# Antibody substitutions against a Bacillales branched-chain amino acid aminotransferase

An exposed isoleucine on a β-strand marked this site on the target, a branched-chain amino acid aminotransferase from Bacillales. It offered a hydrophobic patch beside loops rich in acidic and small polar residues. The binder was an antibody Fv. All structures and effects on binding described here came from a structure prediction model, and none was measured in a laboratory.

Target sequence: MKFHLLGEKTKVEIDVLAREYPNSSDYWDGNWVISNVKVEIPGYYVDFNASLRTDDIRDFVNDLKSMNRYLTGKAILKNLESFIHFEGEMDKLGHIDWSGETCYPAGSGAVLTFEFVSNQSYLEDLIKELEDITYVYPVIGES

Starting design: VH: QVQLVQSGAEVKKPGSSVKVSCKASGGSFTQDYIHWVRQAPGQGLEWIGRIFPELDLINYNQKFKGRATITADKSTSTAYMELSSLRSEDTAVYYCARVYYEGNELYNYWGQGTLVTVSS VL: QIQLTQSPSSLSASVGDRVTITCSASSSKGKLYWYQQKPGKAPKAWIYYASRLASGVPSRFSGSGSGTDYTLTISSLQPEDFATYYCQQDKDLLSTFGGGTKVEIK

The predicted pose of the binder on its target:
Amino acid sequence: MKFHLLGEKTKVEIDVLAREYPNSSDYWDGNWVISNVKVEIPGYYVDFNASLRTDDIRDFVNDLKSMNRYLTGKAILKNLESFIHFEGEMDKLGHIDWSGETCYPAGSGAVLTFEFVSNQSYLEDLIKELEDITYVYPVIGES
Amino acid sequence: QVQLVQSGAEVKKPGSSVKVSCKASGGSFTQDYIHWVRQAPGQGLEWIGRIFPELDLINYNQKFKGRATITADKSTSTAYMELSSLRSEDTAVYYCARVYYEGNELYNYWGQGTLVTVSS
Amino acid sequence: QIQLTQSPSSLSASVGDRVTITCSASSSKGKLYWYQQKPGKAPKAWIYYASRLASGVPSRFSGSGSGTDYTLTISSLQPEDFATYYCQQDKDLLSTFGGGTKVEIK
Repeated sequence: MKFHLLGEKTKVEIDVLAREYPNSSDYWDGNWVISNVKVEIPGYYVDFNASLRTDDIRDFVNDLKSMNRYLTGKAILKNLESFIHFEGEMDKLGHIDWSGETCYPAGSGAVLTFEFVSNQSYLEDLIKELEDITYVYPVIGES
Repeated sequence: QVQLVQSGAEVKKPGSSVKVSCKASGGSFTQDYIHWVRQAPGQGLEWIGRIFPELDLINYNQKFKGRATITADKSTSTAYMELSSLRSEDTAVYYCARVYYEGNELYNYWGQGTLVTVSS
Repeated sequence: QIQLTQSPSSLSASVGDRVTITCSASSSKGKLYWYQQKPGKAPKAWIYYASRLASGVPSRFSGSGSGTDYTLTISSLQPEDFATYYCQQDKDLLSTFGGGTKVEIK
């Protein structure tokens, strides 16, 4: 199941593929999801697999919903193992200023940093994609 | 009960290849990680790689990338690890290990090990 | 690439002793596990997520730590605890073992 961060010359695609431990009811290991990360920007292409968390995705969609409702604020998607960091902030014109970083392998690999702008119509589509994902991959257990 | 049964010991010449099998019984093979780990005589554990059979997703220790090939056959619940261009330092016991959760409990089962001896 | 340093590499102890084994990781953002291995046997999962005991592991075992520094402690060593203990860290869908700590009878 996929979600996208989109700009004029930028496409980030994250494909949530499966739970790492599908029969777990444990909060700590049950919320790992195997995902694919793709980034397309002028002159650069990223494609790697990553272990993300459902609670990080949930927090990201909640930040995006608050941003869309109040037309202000910031949303952050980053993962514990530090191979992605995406941050969007609503500006005074209703645009979202995104900054992105990927590192593969995490902590020691090549780092790609980039920036792009999206508008509110992309935000609504992104929220819908993430809501579909969180319905299929809810946060399980309690910390 | 989950069991992992590995193929028998092998004696190989330098420059040849070996393919070790690991047959799983019990549990859900496609939803489990299968890890491959080796241990040279008197030495510690060394991770080779893993496979997630449902996605055919494979990760390798960089040391073995290009020489190790990990595969799985879902129809027979069998994982394979092939190591090419064998050297005397590849002499080790090779283990497969199956990792999964049931409820709140982590299960980690190891095969009996396969001794691979590389000698001229 | 993750580097794991276990200390000590070996130790001698008597039944009833308190034993502490350490594992230092080069990166603070991985999953940490402990394994027990007896001679001629496959390793067994012992502690996962730094501090949670695997099923059937006696309560005299404990794990602690966070970030880069982790410990396995045996509060009162028993005859069946003489083994080699390994830490393992998973990061970036990759894995690394520590060098092991051999616990021997004195």

The prefixes H: and L: mark the antibody's heavy and light chains, and target residues have no prefix. Numbering is sequential along each chain.

## H:Tyr33Trp and H:Leu57Tyr

In the starting design, H:Tyr33 in CDR-H1 lay against Glu20, Tyr21 and Ile34, while H:Leu57 in CDR-H2 touched Ile34. Replacing both greatly improved predicted binding, and this mutant became the best design so far.

The tryptophan kept the old contacts and added a hydrogen bond to the Glu20 backbone. The new tyrosine spread across Leu17, Ile34 and Asn49 and hydrogen-bonded to the backbones of Ser35 and Ala50. Both rings probably suited the site by covering nonpolar surface while pairing with exposed backbone, although their contributions could not be separated.

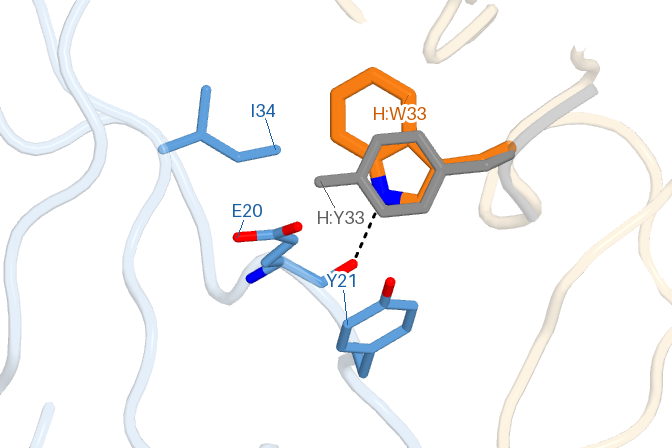
H:Tyr33Trp, with the old side chain in gray, the new one in orange, and target residues Glu20, Tyr21 and Ile34 in blue. These views use one predicted model apiece and draw its polar contacts as dashes; the text counts only contacts that most of the models share.

## L:Lys29Gln

L:Lys29 in CDR-L1 only grazed Leu80. With glutamine there, predicted binding was essentially unchanged, and lysine was kept. The glutamine made similarly faint contact with Glu81, suggesting a peripheral position where neither side chain contributed much.

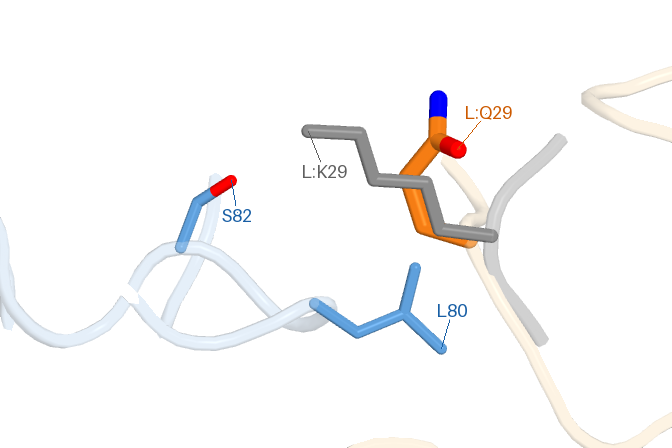
L:Lys29Gln beside Leu80 and Ser82.

## H:Trp33Tyr and L:Lys91Asn

This mutant restored tyrosine where H:Trp33 covered Glu20, Tyr21 and Ile34, and replaced L:Lys91, a CDR-L3 residue that brushed Glu81. The predicted effect was strongly negative, so neither substitution was retained. No reliable bound arrangement emerged. Losing the indole's backbone hydrogen bond may have mattered, but the light-chain change could also have contributed.

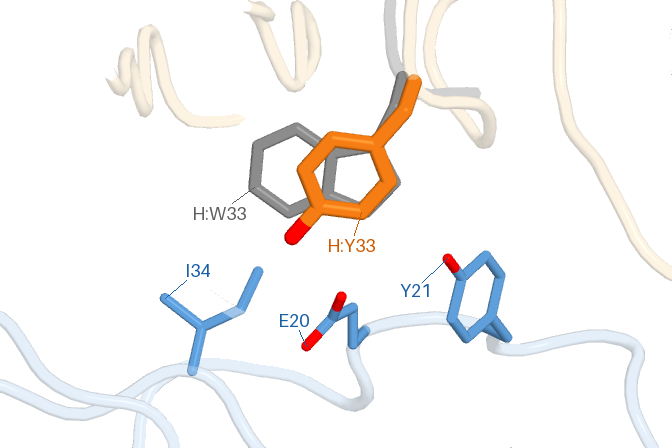
H:Trp33Tyr with Glu20, Tyr21 and Ile34.

## H:Tyr57His and L:Leu93Asp

H:Tyr57 rested on Leu17, Ile34 and Asn49 and bonded to the target backbone, while L:Leu93 in CDR-L3 contacted Asn49, Ala50, Ser51 and Phe83. The double mutant underperformed by a wide margin in silico and was dropped.

The model could not place the antibody with confidence. Histidine may have been too short to replace the tyrosine's hydrogen bonds, and aspartate may have been costly to remove from water, but neither was tested alone.

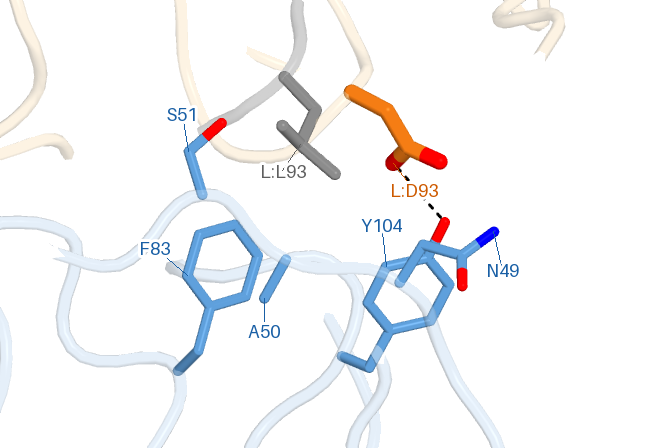
L:Leu93Asp near Asn49, Ala50, Ser51 and Phe83.

## H:Tyr101Arg

H:Tyr101 in CDR-H3 nestled among Tyr21, Ser24 and Asp29, with a hydrogen bond to Asp29. Arginine was computed to be highly unfavorable, and tyrosine stayed.

The arginine did form salt bridges with Asp26 and Asp29 and a hydrogen bond to Ser24. However, both this position and H:Trp33 lost their packing against Tyr21. Charged groups pay a price for shedding water, and the new ion pairs apparently could not make up for the aromatic fit.

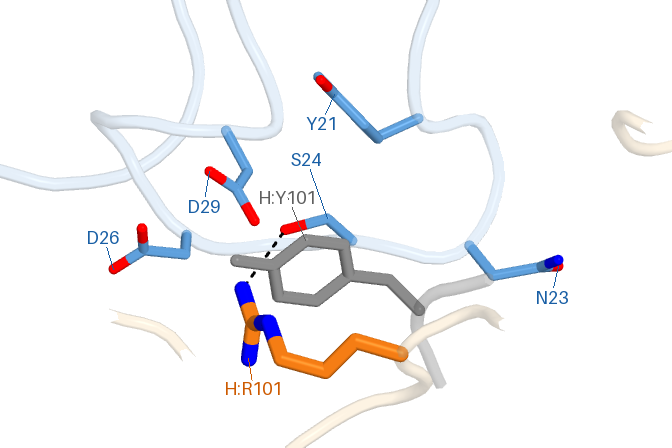
H:Tyr101Arg among Tyr21, Ser24, Asp26 and Asp29.

## H:Leu55Phe and L:Lys31Gln

H:Leu55 in CDR-H2 touched Ile34, and L:Lys31 in CDR-L1 lay against Trp32 while forming a salt bridge with Asp29. Predicted binding was sharply reduced when both were changed, and the pair was set aside. Without a trustworthy model of the complex, crowding by the larger ring and loss of the lysine's charge both remained possible causes.

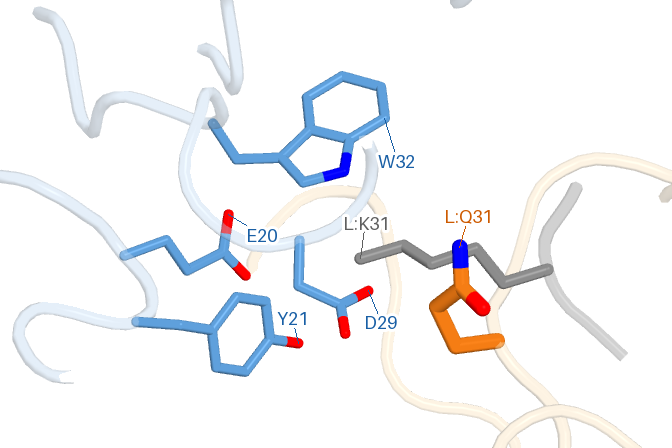
L:Lys31Gln with Glu20, Tyr21, Asp29 and Trp32.

## H:Tyr57Glu

Here H:Tyr57 was replaced alone, removing the side chain that covered Leu17, Ile34 and Asn49 and bonded to the Ser35 and Ala50 backbones. The substitution had a large negative predicted effect and was not kept. No dependable binding geometry was found. A carboxylate was probably a poor partner for the hydrophobic patch, and unlike a hydroxyl it could not donate a hydrogen bond.

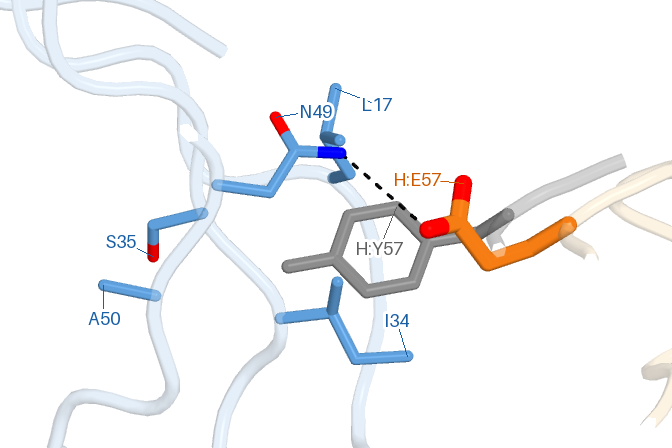
H:Tyr57Glu beside Leu17, Ile34, Ser35, Asn49 and Ala50.

## H:Trp33Val

Valine replaced the H:Trp33 indole, which spanned Glu20, Tyr21 and Ile34. The modelled interface deteriorated severely, so tryptophan remained. Valine scarcely reached Tyr21, the bond to the Glu20 backbone disappeared, and neighboring CDR-H2 contacts shifted. Hydrophobicity alone seemed insufficient without the reach and hydrogen-bond donor of the larger ring.

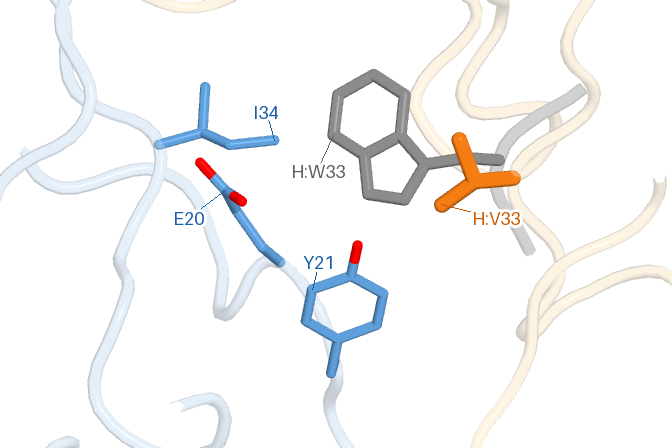
H:Trp33Val with Glu20, Tyr21 and Ile34.

## L:Leu93Gln

L:Leu93 sat against Asn49, Ala50, Ser51 and Phe83. The glutamine mutant outperformed the best design so far in silico and took its place.

Glutamine stayed in contact with Ala50 and formed hydrogen bonds to that residue's backbone and to Ser51. A neutral amide probably suited this strand because it could satisfy polar groups that leucine merely covered. The aspartate tried earlier, in a double mutant, was shorter, charged and lacked a donor.

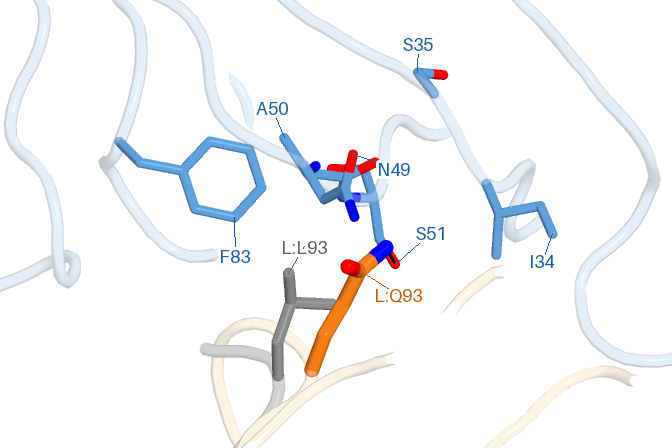
L:Leu93Gln alongside Asn49, Ala50, Ser51 and Phe83.

## H:Arg50Asn

In the updated design, H:Arg50 in CDR-H2 formed a salt bridge with Glu20. Changing it to asparagine greatly reduced predicted binding, and arginine was retained. Asparagine made no stable target contact, while H:Phe52 lost Pro22 and H:Tyr57 lost Leu17 and its bond to Ser35. The salt bridge may therefore have helped seat the whole loop.

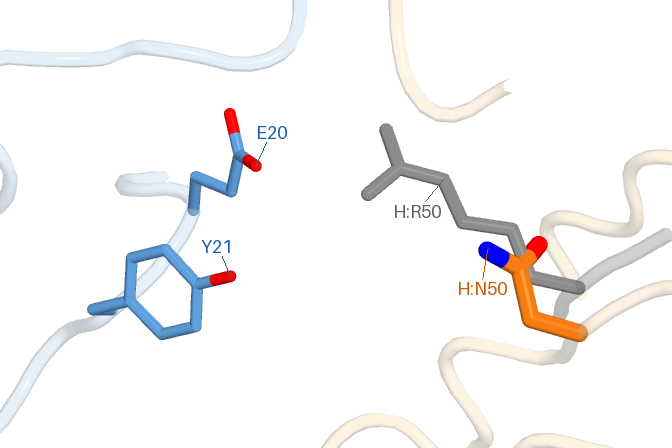
H:Arg50Asn near Glu20 and Tyr21.

## H:Arg50Asp and H:Glu102Ser

This mutant reversed the charge of H:Arg50, the partner of Glu20, and shortened H:Glu102, which skimmed Asn23 from CDR-H3. The combination was computed to be very unfavorable and was discarded. Its placement on the target was uncertain. Loss of the Glu20 salt bridge, now with possible repulsion, would fit the asparagine result, although the serine's share was unknown.

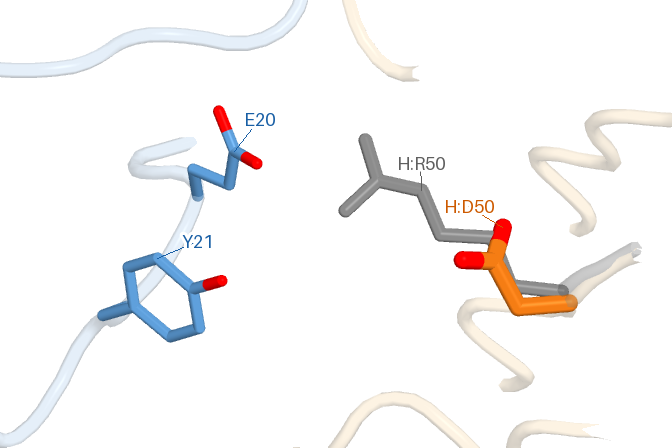
H:Arg50Asp laid onto the earlier design's pose, with Glu20 and Tyr21.

## H:Asn104Arg

H:Asn104 in CDR-H3 hydrogen-bonded to Ser25 and the Asp26 backbone. With arginine, the modelled interface deteriorated, so asparagine stayed. The longer side chain lost both bonds and made only glancing contact with those residues. A short amide apparently fitted this loop better than a positive charge did, despite the nearby acid.

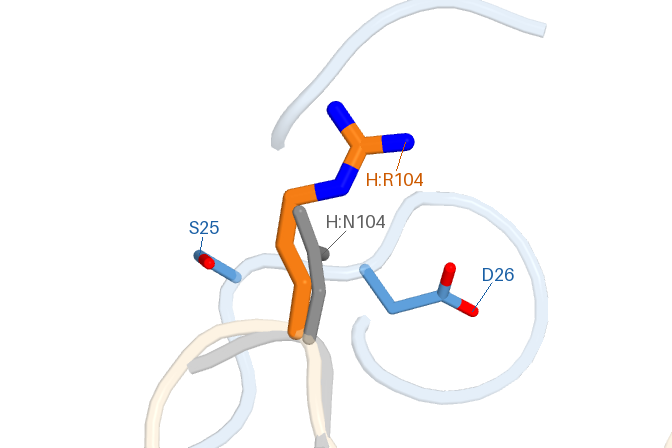
H:Asn104Arg beside Ser25 and Asp26.

## L:Asp90Lys

L:Asp90 in CDR-L3 had only marginal contact with Glu81. Reversing its charge left predicted binding about the same, and the substitution was not carried forward. Lysine gained a salt bridge with Glu20 and a hydrogen bond to Tyr21. Elsewhere, L:Lys31 lost its salt bridge with Asp29 and L:Tyr49 lost contact with Trp28, so gains and losses may have cancelled.

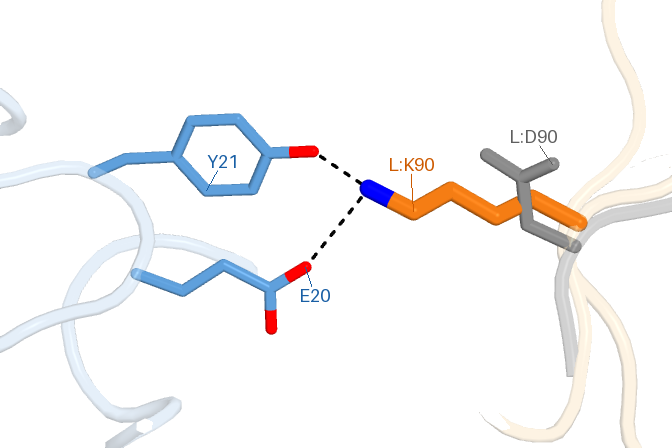
L:Asp90Lys with Glu20 and Tyr21.

## L:Lys91Tyr

In the best design so far, L:Lys91 leaned on Glu81. The predicted effect of tyrosine was negative, and lysine was kept. The ring hardly met Glu81, and L:Tyr49 lost its contact with Trp28. A flexible, positive side chain was plausibly the better neighbor for this acidic loop.

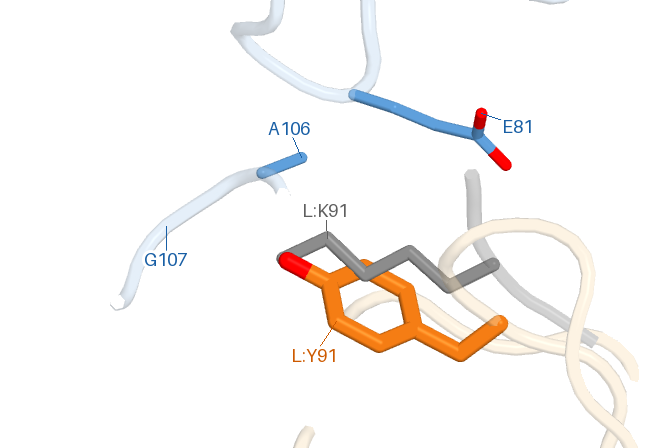
L:Lys91Tyr near Glu81, Ala106 and Gly107.

## H:Leu55Met

H:Leu55 now rested against Leu17. The methionine mutant underperformed in silico and was not adopted. Methionine reached both Leu17 and Ile34, so its own contacts did not explain the result, although light-chain contacts with Trp28 and Phe83 were lost.

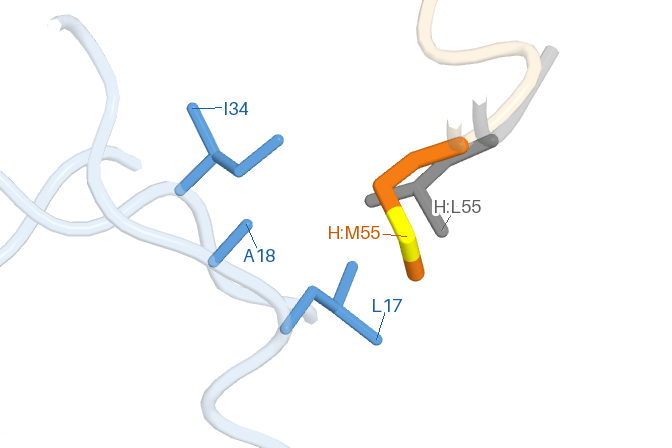
H:Leu55Met beside Leu17, Ala18 and Ile34.

## L:Asp92Glu

L:Asp92 in CDR-L3 touched Glu81, Phe83 and Ala106. Its backbone hydrogen-bonded to Glu81, while its carboxylate lay close to that residue's negative charge. Lengthening it to glutamate had a roughly neutral predicted effect, and aspartate remained. Glutamate kept the packing and backbone bond and avoided the close approach of like charges, but it still left an acid in the neighborhood.

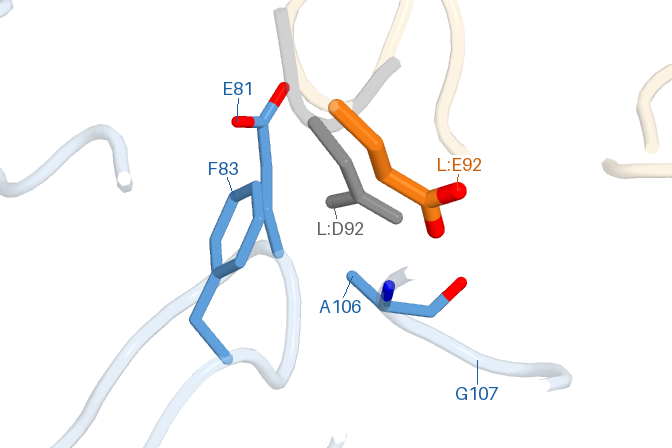
L:Asp92Glu with Glu81, Phe83 and Ala106.

## L:Asp92Gly

Glycine removed the L:Asp92 side chain from its place against Glu81, Phe83 and Ala106. Predicted binding improved, and the substitution was kept.

Only the backbone hydrogen bond to Glu81 remained. Since glutamate had brought no gain, the benefit may have come from removing the negative charge altogether, or from glycine's greater backbone freedom.

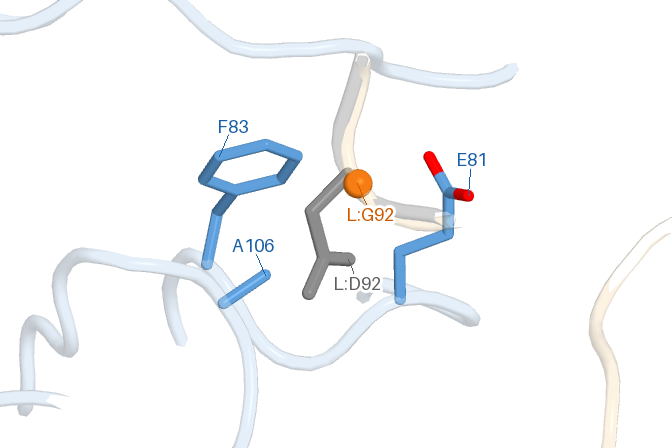
L:Asp92Gly with Glu81, Phe83 and Ala106.

## The resulting design

The best design overall combined H:Tyr33Trp, H:Leu57Tyr, L:Leu93Gln and L:Asp92Gly, and it far outperformed the starting design in silico.

Final design: VH: QVQLVQSGAEVKKPGSSVKVSCKASGGSFTQDWIHWVRQAPGQGLEWIGRIFPELDYINYNQKFKGRATITADKSTSTAYMELSSLRSEDTAVYYCARVYYEGNELYNYWGQGTLVTVSS VL: QIQLTQSPSSLSASVGDRVTITCSASSSKGKLYWYQQKPGKAPKAWIYYASRLASGVPSRFSGSGSGTDYTLTISSLQPEDFATYYCQQDKGQLSTFGGGTKVEIK

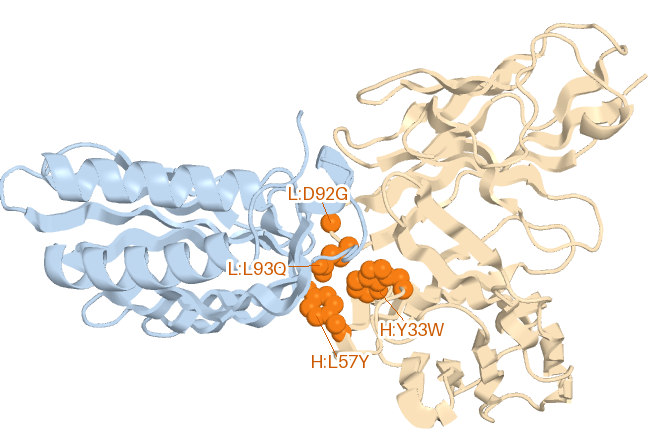
The final complex, with the target in pale blue, the binder in pale orange, and side chains that differ from the start as orange spheres.

## What this target wants from a binder

The predictions favored aromatic side chains that also made hydrogen bonds: H:Trp33 over Glu20, Tyr21 and Ile34, H:Tyr57 over Leu17 and Ile34, and H:Tyr101 against Tyr21 and Asp29. Beside that core, leucine was preferred to methionine at H:55.

Among the polar contacts, they favored H:Arg50 opposite Glu20, with neutral amides at H:Asn104 for Ser25 and Asp26 and at L:Gln93 for Ala50 and Ser51. L:Lys31 and L:Arg52 paired with Asp29 and Asp26, respectively, although neither was tested alone. Near Glu81, the preferred residues were lysine at L:91 and glycine at L:92.

The predictions argued against shrinking H:Trp33, removing the charge of H:Arg50, or placing an acid at H:57 or L:92. Although the site was acidic, they also disfavored arginine in place of the closely fitted H:Tyr101 or H:Asn104.